The starting design was an antibody Fv set against the strands and neighboring loops of KhpA, a bacterial RNA-binding protein.

Target sequence: MKSLTEYIARSLVEHPDEVDVREYRHGGRVTLELQVAKDDMGRVIGKGGRVANAIRNLLRVTAEREGLQVTLDVIEP

Starting design: VH: QVQLQQWGAGLLKPSETLSLTCAVYGGSMSNGYWSWIRQPPGKGLEWIGEINYRGGTEYNPSLKSRVTMSVDTSKNQFSLKVSSVTAADTAVYFCARHGVRTADTYVWGKGTTVTVSS VL: QSVLTQPPSASGTPGQRVSISCSGSSSNAGIKGVWWYQQLPGTAPKLLIFYSKKRPSGVPDRFSGSKSGTSASLAISGLRSEDEADYYCAARGQGTNVTVFGTGTKVTVL

Backbone model:
């Protein structure tokens, strides 16, 4: 799930070298924390959060196939 | 700006548990990654681990079996415990905020000297 | 497994340029770059460089960083007596959130 999030975020941003994803597991729950350059925040969130929610939907499908729950946080600079 | 104040017992006997606490001032723990780093006398820096505000942790593999970090967001504090100490655990222990994208927010505590006697 | 190797010492006279290398395996020095810290005697470390070459506000521009492959470098141009300190690189380990510090370099101003 970390690698999928990194791949998508790098594809959306102007500063792919500043994309950072941290993954934490707690039992059946996985938390992903995404950092991007300040001027890339709008690209990963999108209007009304549509881009971030699309990423979350993809992660949810992947997590469900592995019996896991996932949360994605986009970390504000 | 974020400021860190750290405290804990400075003198321990072998087999005791090291316990240190770091208080965060001037910012929320939800904005950063909170770390402990140690430095034995005359030696280099050794990363111990990090914790986020939700309690997610990552530890140095060489220390993982003896290390526990915790966070108390109601007090804006995070803590370190190292069990079964030996003389090899004698060091200055620093708490720090790092691993963030904004460089102005990298802050280290002043350090706590911990000595494990014989 | 992951090790960031630095020379144990470096020296120069005032006004000279000093470079410090930081070498790792292809995995731990590669993707997100390196951080550089300065530690003056008796003090906590201070961030000098992040993401291999970005400099924080308040750090003089005579400090610069670069990266090539699995190696990174910190350069101090116009060396001054106050630059006499220990310098550490840091990076994240392969496939983890684990941070690794370099072995450290003592810079002496002659």
């Amino acid at each position: 799930m970390k690698s999928l999030t990194e791949y998508i975020a790098r594809s959306l941003v102007e500063h792919p070298d500043e994309v950072d994803v941290r993954e934490y597991r707690h039992g059946g729950r996985v938390t992903l924390e995404l950092q991007v350059a300040k001027d890339d925040m709008g690209r990963v969130i999108g209007k009304g959060g549509r881009v971030a929610n699309a990423i979350r939907n993809l992660l949810r499908v992947t997590a469900e196939r592995e019996g896991l729950q996932v949360t994605l946080d986009v970390i504000e600079p | 700006q974020v400021q860190l104040q750290q405290w804990g017992a400075g003198l321990l006997k072998p087999s005791e548990t090291l316990s240190l606490t770091c208080a965060v001032y001037g910012g929320s723990m939800s904005n950063g990654y909170w770390s402990w780093i140690r430095q034995p006398p005359g030696k280099g820096l050794e990363w111990i681990g990090e914790i986020n505000y939700r309690g997610g942790t990552e530890y140095n593999p060489s220390l993982k079996s003896r290390v526990t970090m915790s966070v108390d967001t109601s007090k804006n504090q995070f803590s370190l415990k190292v069990s079964s100490v030996t003389a090899a655990d004698t060091a200055v222990y620093f708490c720090a905020r790092h691993g963030v994208r904004t460089a102005d927010t990298y802050v280290w505590g002043k350090g706590t000297t911990v000595t494990v006697s014989s | 497994q992951s090790v960031l190797t630095q020379p144990p010492s470096a020296s120069g006279t005032p006004g000279q340029r000093v470079s410090i290398s930081c070498s790792g395996s292809s995995s731990n020095a590669g993707i997100k770059g390196v951080w550089w810290y300065q530690q003056l005697p008796g003090t906590a470390p201070k961030l000098l460089i992040f993401y291999s070459k970005k400099r924080p506000s308040g750090v003089p521009d005579r400090f610069s960083g670069s990266k090539s492959g699995t190696s990174a470098s910190l350069a101090i141009s116009g060396l001054r007596s106050e630059d006499e300190a220990d310098y550490y690189c840091a990076a994240r380990g392969q496939g983890t959130n684990v941070t690794v510090f370099g072995t450290g370099t003592k810079v002496t101003v002659l």

Numbering runs sequentially along each chain. The heavy chain covered target R22, Y24, E33 and Q35, while basic light-chain residues met target E6, E18 and D20. All structures, and the effects of each sequence change, were computed rather than measured. Each candidate was built on the best design so far, the baseline, and only improvements were carried forward.

## Candidate 1

Heavy-chain Y33F/G99L replaced a tyrosine that lay against target R22 and Y24 and hydrogen-bonded to E33, and a glycine whose backbone bonded to target Q35. Following these replacements, predicted binding was far weaker. No reliable pose emerged, and either the lost hydroxyl or the added bulk could have been responsible.

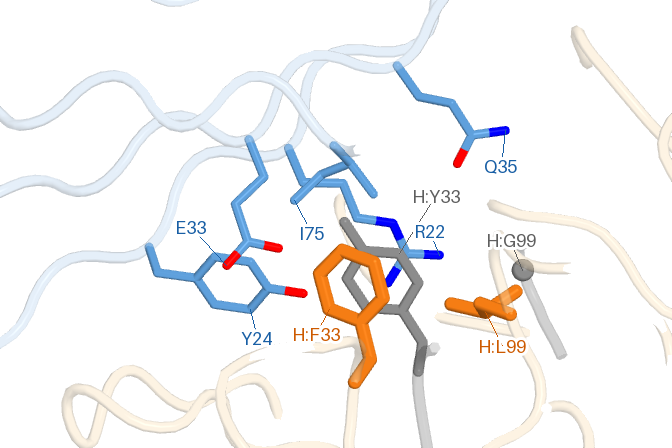
Heavy-chain Y33F/G99L, with old side chains gray, new ones orange, and target residues including R22, Y24, E33 and Q35 blue. Throughout, dashed lines are the polar contacts of just the one model drawn; the description keeps to bonds found in a majority of the models.

## Candidate 2

Light-chain K32D reversed a CDR-L1 charge that paired with target E6 but sat near target R10. The predicted effect on binding was negative. The pose was uncertain, though losing the E6 salt bridge may have been costly in this setting.

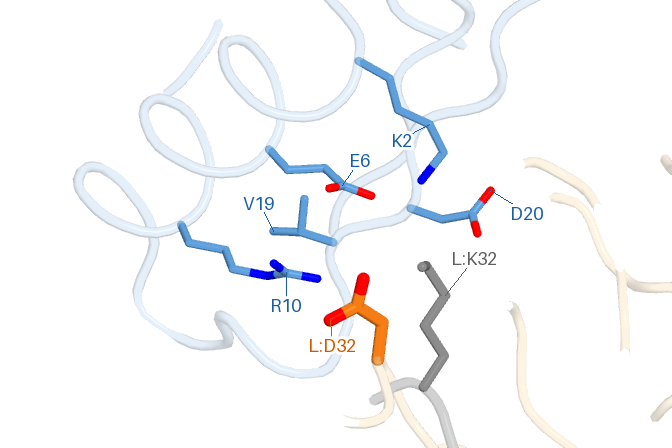
Light-chain K32D with target E6, R10 and D20.

## Candidate 3

Heavy-chain R54T/V100D replaced an arginine salt-bridged to target E33 and a valine that grazed target Q35. Modelled binding deteriorated. Without a dependable pose, the missing salt bridge was only a plausible cause.

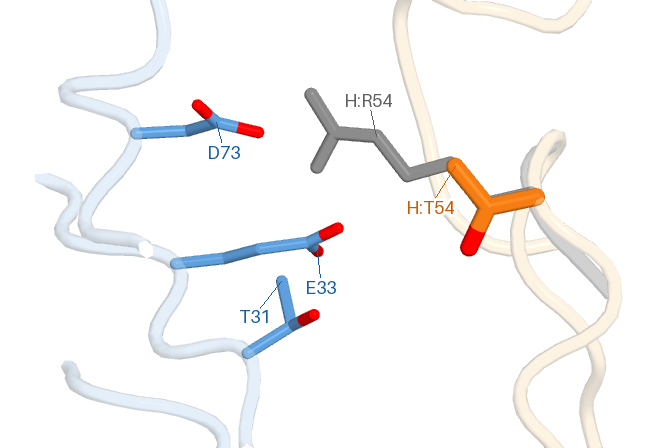
Heavy-chain R54T, overlaid on the baseline pose, with target T31, E33 and D73.

## Candidate 4

Heavy-chain N31D came with light-chain N97D. The first asparagine had no lasting contact, while the second rested on target R22 and bonded to the target's E23 backbone. The antibody was predicted to be neither a tighter nor a weaker binder. Light-chain D97 kept both contacts and added a salt bridge to target K2, which perhaps only repaid the cost of shedding water.

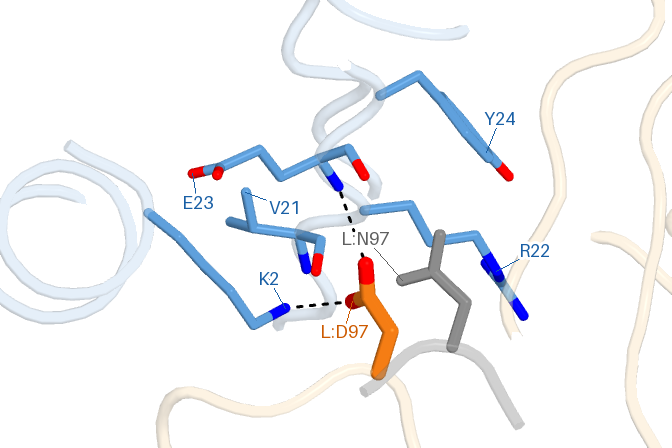
Light-chain N97D with target K2, R22 and E23.

## Candidate 5

Heavy-chain E50R replaced the CDR-H2 glutamate that paired with target R22 and hydrogen-bonded to target Y24. It was predicted to disfavor complex formation strongly. No trustworthy pose remained, probably because an attractive pair had become two opposing arginines.

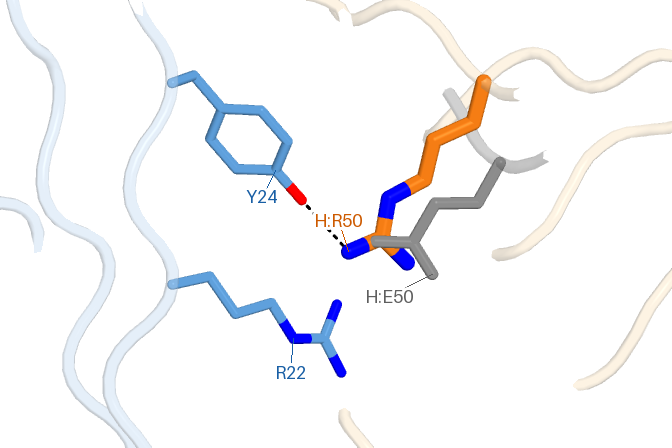
Heavy-chain E50R with target R22 and Y24.

## Candidate 6

Light-chain T99L changed a CDR-L3 residue with no consistent target contact. Afterward, the antibody was expected to bind more weakly. Its placement was uncertain, and the contacts offered no explanation.

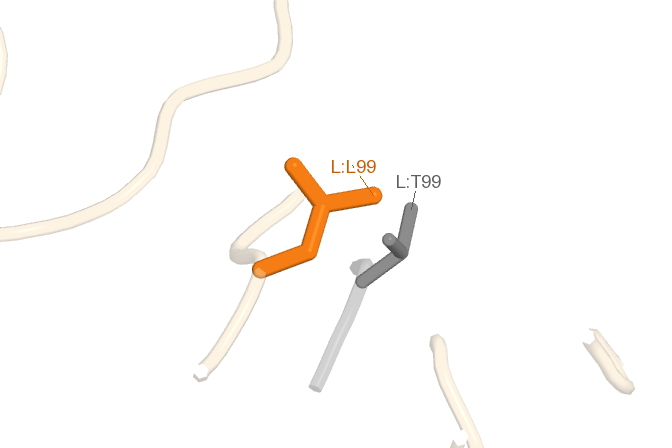
Light-chain T99L, with no target residue close enough to draw.

## Candidate 7

Heavy-chain T102K replaced a CDR-H3 threonine that brushed target P77. The computed effect on binding was neutral. The lysine found no stable partner, suggesting that this peripheral site contributed little.

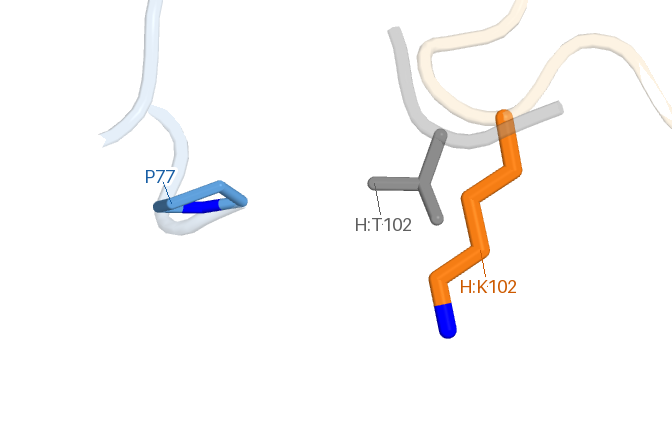
Heavy-chain T102K with target P77.

## Candidate 8

Heavy-chain G99D and light-chain R92F altered the glycine bonded to target Q35 and the arginine paired with target D20. Predicted binding deteriorated sharply, leaving no clear pose. Phenylalanine cannot form a salt bridge, and aspartate may have crowded CDR-H3, but their effects could not be separated.

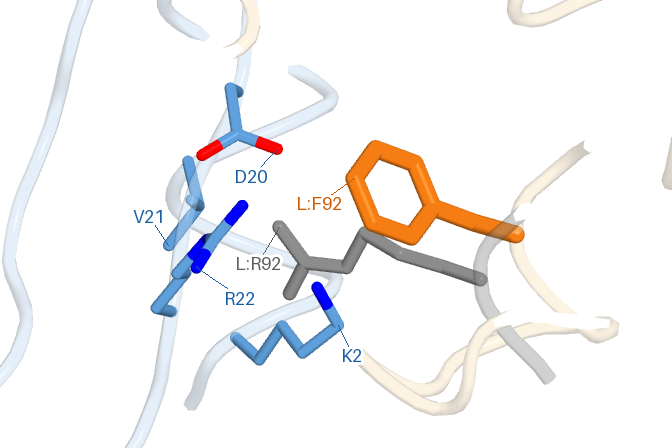
Light-chain R92F with target K2, D20 and R22.

## Candidate 9

Heavy-chain G56F/E58S changed two CDR-H2 residues, a glycine that just reached target Y24 and a glutamate with no regular partner. With both introduced, the antibody became a tighter binder in the prediction, and the new baseline. Heavy-chain F56 nestled against target Y24, H26 and T31, while the serine only skimmed Y24. The ring plausibly covered unused surface, although neither replacement was tested alone.

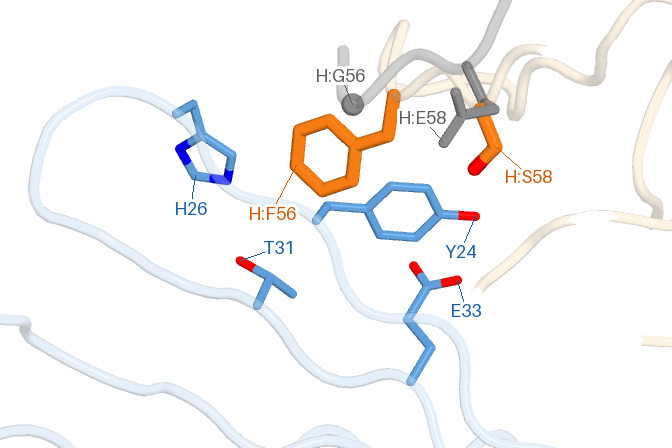
Heavy-chain G56F/E58S with target Y24, H26 and T31.

## Candidate 10

Heavy-chain H98K accompanied light-chain G33L. The histidine had no persistent contact, and the glycine shared a backbone hydrogen bond with target D17. The pair was predicted to disfavor complex formation. The leucine leaned on target D20, but the lysine sat near target R22, where repulsion may have outweighed any gain.

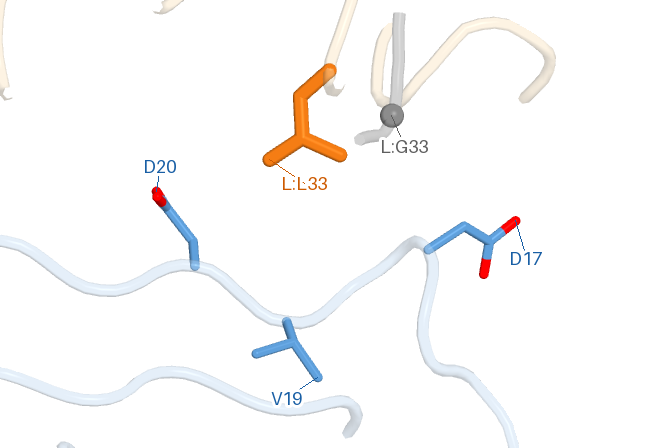
Light-chain G33L with target D17, V19 and D20.

## Candidate 11

Light-chain K32D/G33L replaced that same glycine and the adjacent lysine, which now bridged target E6 and D20 close to target K2. Modelled binding improved, and both replacements were kept. The aspartate paired with target R10 despite nearby E6, and the leucine met target D20. Light-chain Y51 also gained a hydrogen bond to target D20, and light-chain K53 a salt bridge to target D17. Each replacement had appeared in a losing candidate, so their value probably depended on their surroundings.

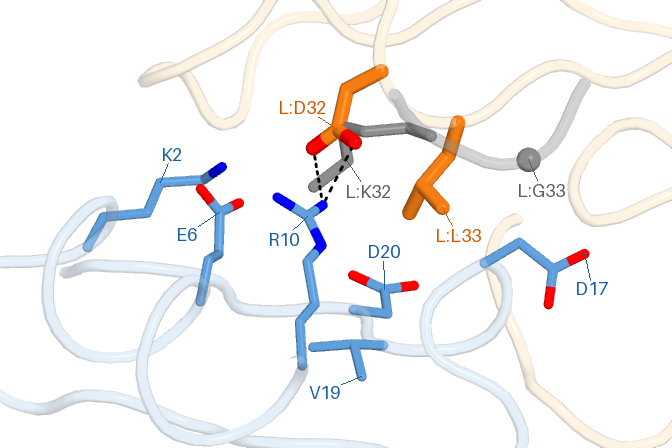
Light-chain K32D/G33L with target E6, R10, D17 and D20.

## Candidate 12

Heavy-chain Y33T and light-chain R92K replaced the tyrosine touching target R22 and E33 and the arginine paired with target D20. Following this, the antibody was expected to bind far more weakly. No pose was convincing. Threonine lacks the ring's reach, and lysine keeps arginine's charge without its shape, so either could have mattered.

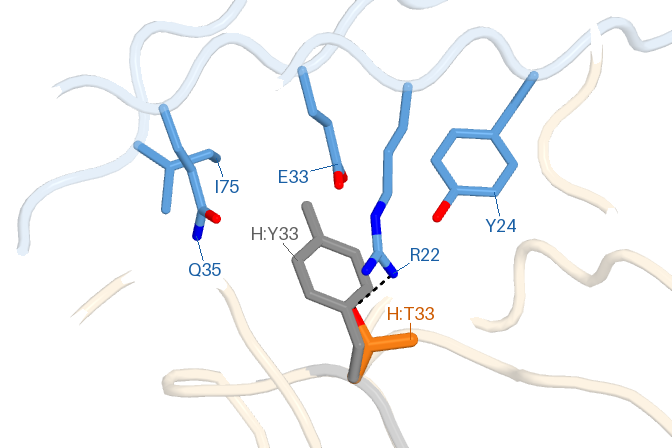
Heavy-chain Y33T with target R22, Y24 and E33.

## Candidate 13

Heavy-chain R54H and light-chain N97E replaced an arginine now bridging target E33 and D73 and the asparagine on target R22 and E23. The predicted effect was strongly negative. The glutamate kept those partners and paired with target K2, but the histidine hardly reached target E33. Losing both arginine salt bridges seemed the likelier cause, in line with candidate 3.

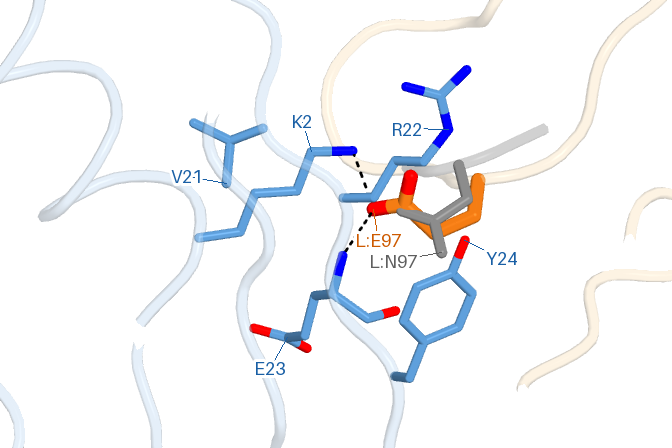
Light-chain N97E with target K2, R22 and E23.

## Candidate 14

Light-chain S52N lengthened a CDR-L2 residue that had no sustained target contact. Computed binding improved, and the replacement joined the baseline. The asparagine hydrogen-bonded to target D17, apparently spanning a gap that serine could not.

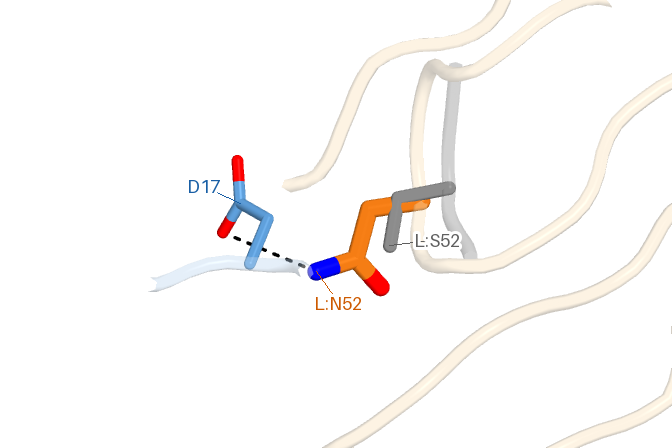
Light-chain S52N with target D17.

## Candidate 15

Light-chain G93L added a side chain at a CDR-L3 position with no regular target partner. Once it was introduced, the antibody became a tighter predicted binder, and it was retained. The leucine made no lasting contact either, so the contacts left the gain unexplained. It may have steadied the loop.

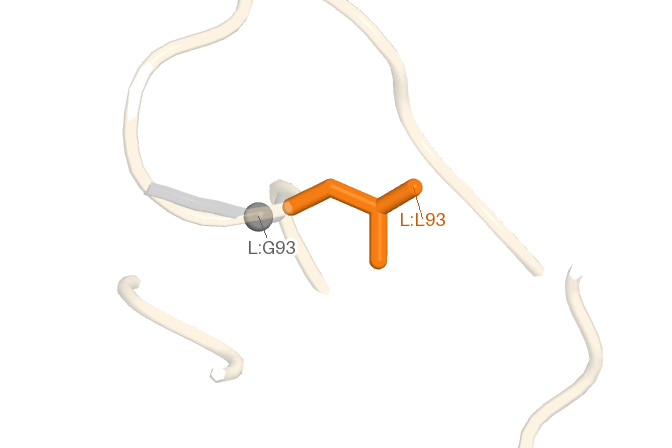
Light-chain G93L, with no target residue near enough to show.

## Candidate 16

Heavy-chain N52D and light-chain D32G replaced an asparagine hydrogen-bonded to target E33 and the aspartate paired with target R10. Together they were predicted to disfavor complex formation greatly. The new aspartate faced the like charge of target E33, and the glycine lost the salt bridge. Both could have contributed.

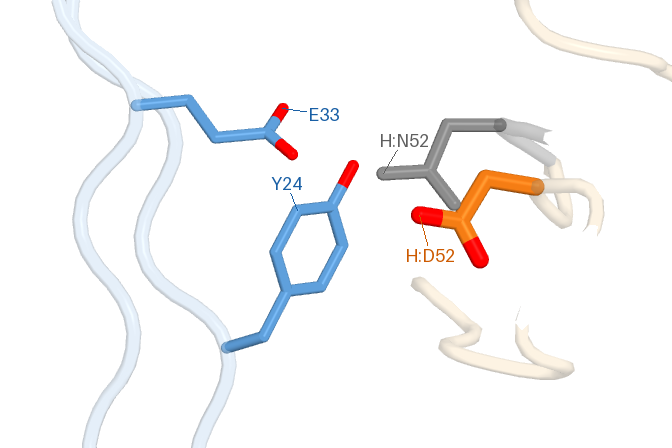
Heavy-chain N52D with target Y24 and E33.

## Candidate 17

Heavy-chain Y33W/F56W enlarged two rings, one touching target R22, E33 and Q35, the other target Y24, H26 and T31. Following these replacements, modelled binding was weaker. Both tryptophans kept those partners, but heavy-chain N31 lost target I75 and E76, and heavy-chain E50 no longer pressed against target R22. The extra bulk may have displaced neighboring residues.

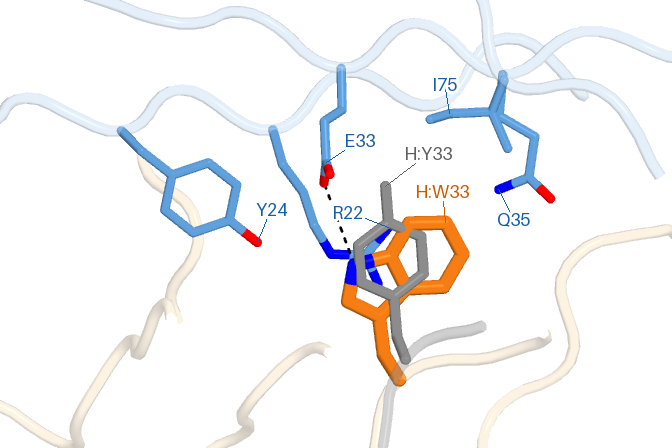
Heavy-chain Y33W with target R22, E33, Q35 and I75.

## The final design

Candidate 15 was the best overall, with far better predicted binding than the start. It carried heavy-chain G56F/E58S and light-chain K32D/G33L/S52N/G93L.

Final sequence: VH: QVQLQQWGAGLLKPSETLSLTCAVYGGSMSNGYWSWIRQPPGKGLEWIGEINYRGFTSYNPSLKSRVTMSVDTSKNQFSLKVSSVTAADTAVYFCARHGVRTADTYVWGKGTTVTVSS VL: QSVLTQPPSASGTPGQRVSISCSGSSSNAGIDLVWWYQQLPGTAPKLLIFYNKKRPSGVPDRFSGSKSGTSASLAISGLRSEDEADYYCAARLQGTNVTVFGTGTKVTVL

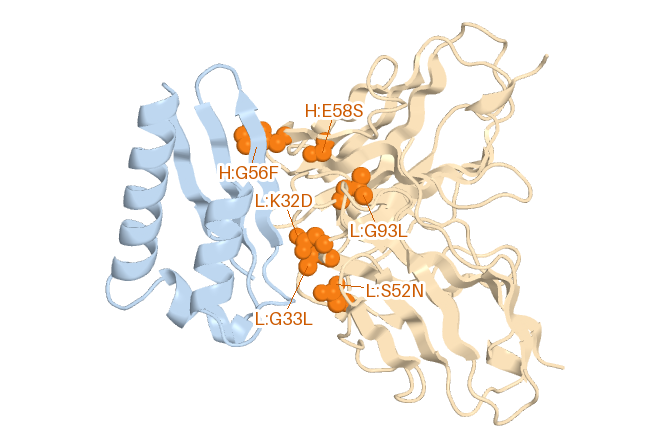
The whole final complex, with the target pale blue, the binder pale orange and side chains that differ from the start as orange spheres.

## What KhpA wants from a binder

On the heavy chain, the predictions favored an acid at position 50 facing target R22, arginine at 54 reaching target E33 and D73, and neutral hydrogen-bond donors at 33 and 52 for target E33. They favored moderately sized rings, with tyrosine at 33 over target R22 and phenylalanine at 56, alongside serine at 58, over target Y24, H26 and T31. Glycine at 99 offered its backbone to target Q35.

On the light chain, they favored aspartate at 32 for target R10 when joined by leucine at 33, asparagine at 52 for target D17, and arginine at 92 for target D20. Lysines at 53 and 54 met target D17 and E18 but were never varied. Leucine helped at 93 and hurt at 99, although neither site had a steady contact in the baseline.

The predictions argued most directly against arginine at heavy-chain 50. Paired replacements, which are less conclusive, also warned against heavy-chain lysine at 98, an acid at 52, a shorter side chain at 54, added bulk at 99, and tryptophans at both 33 and 56.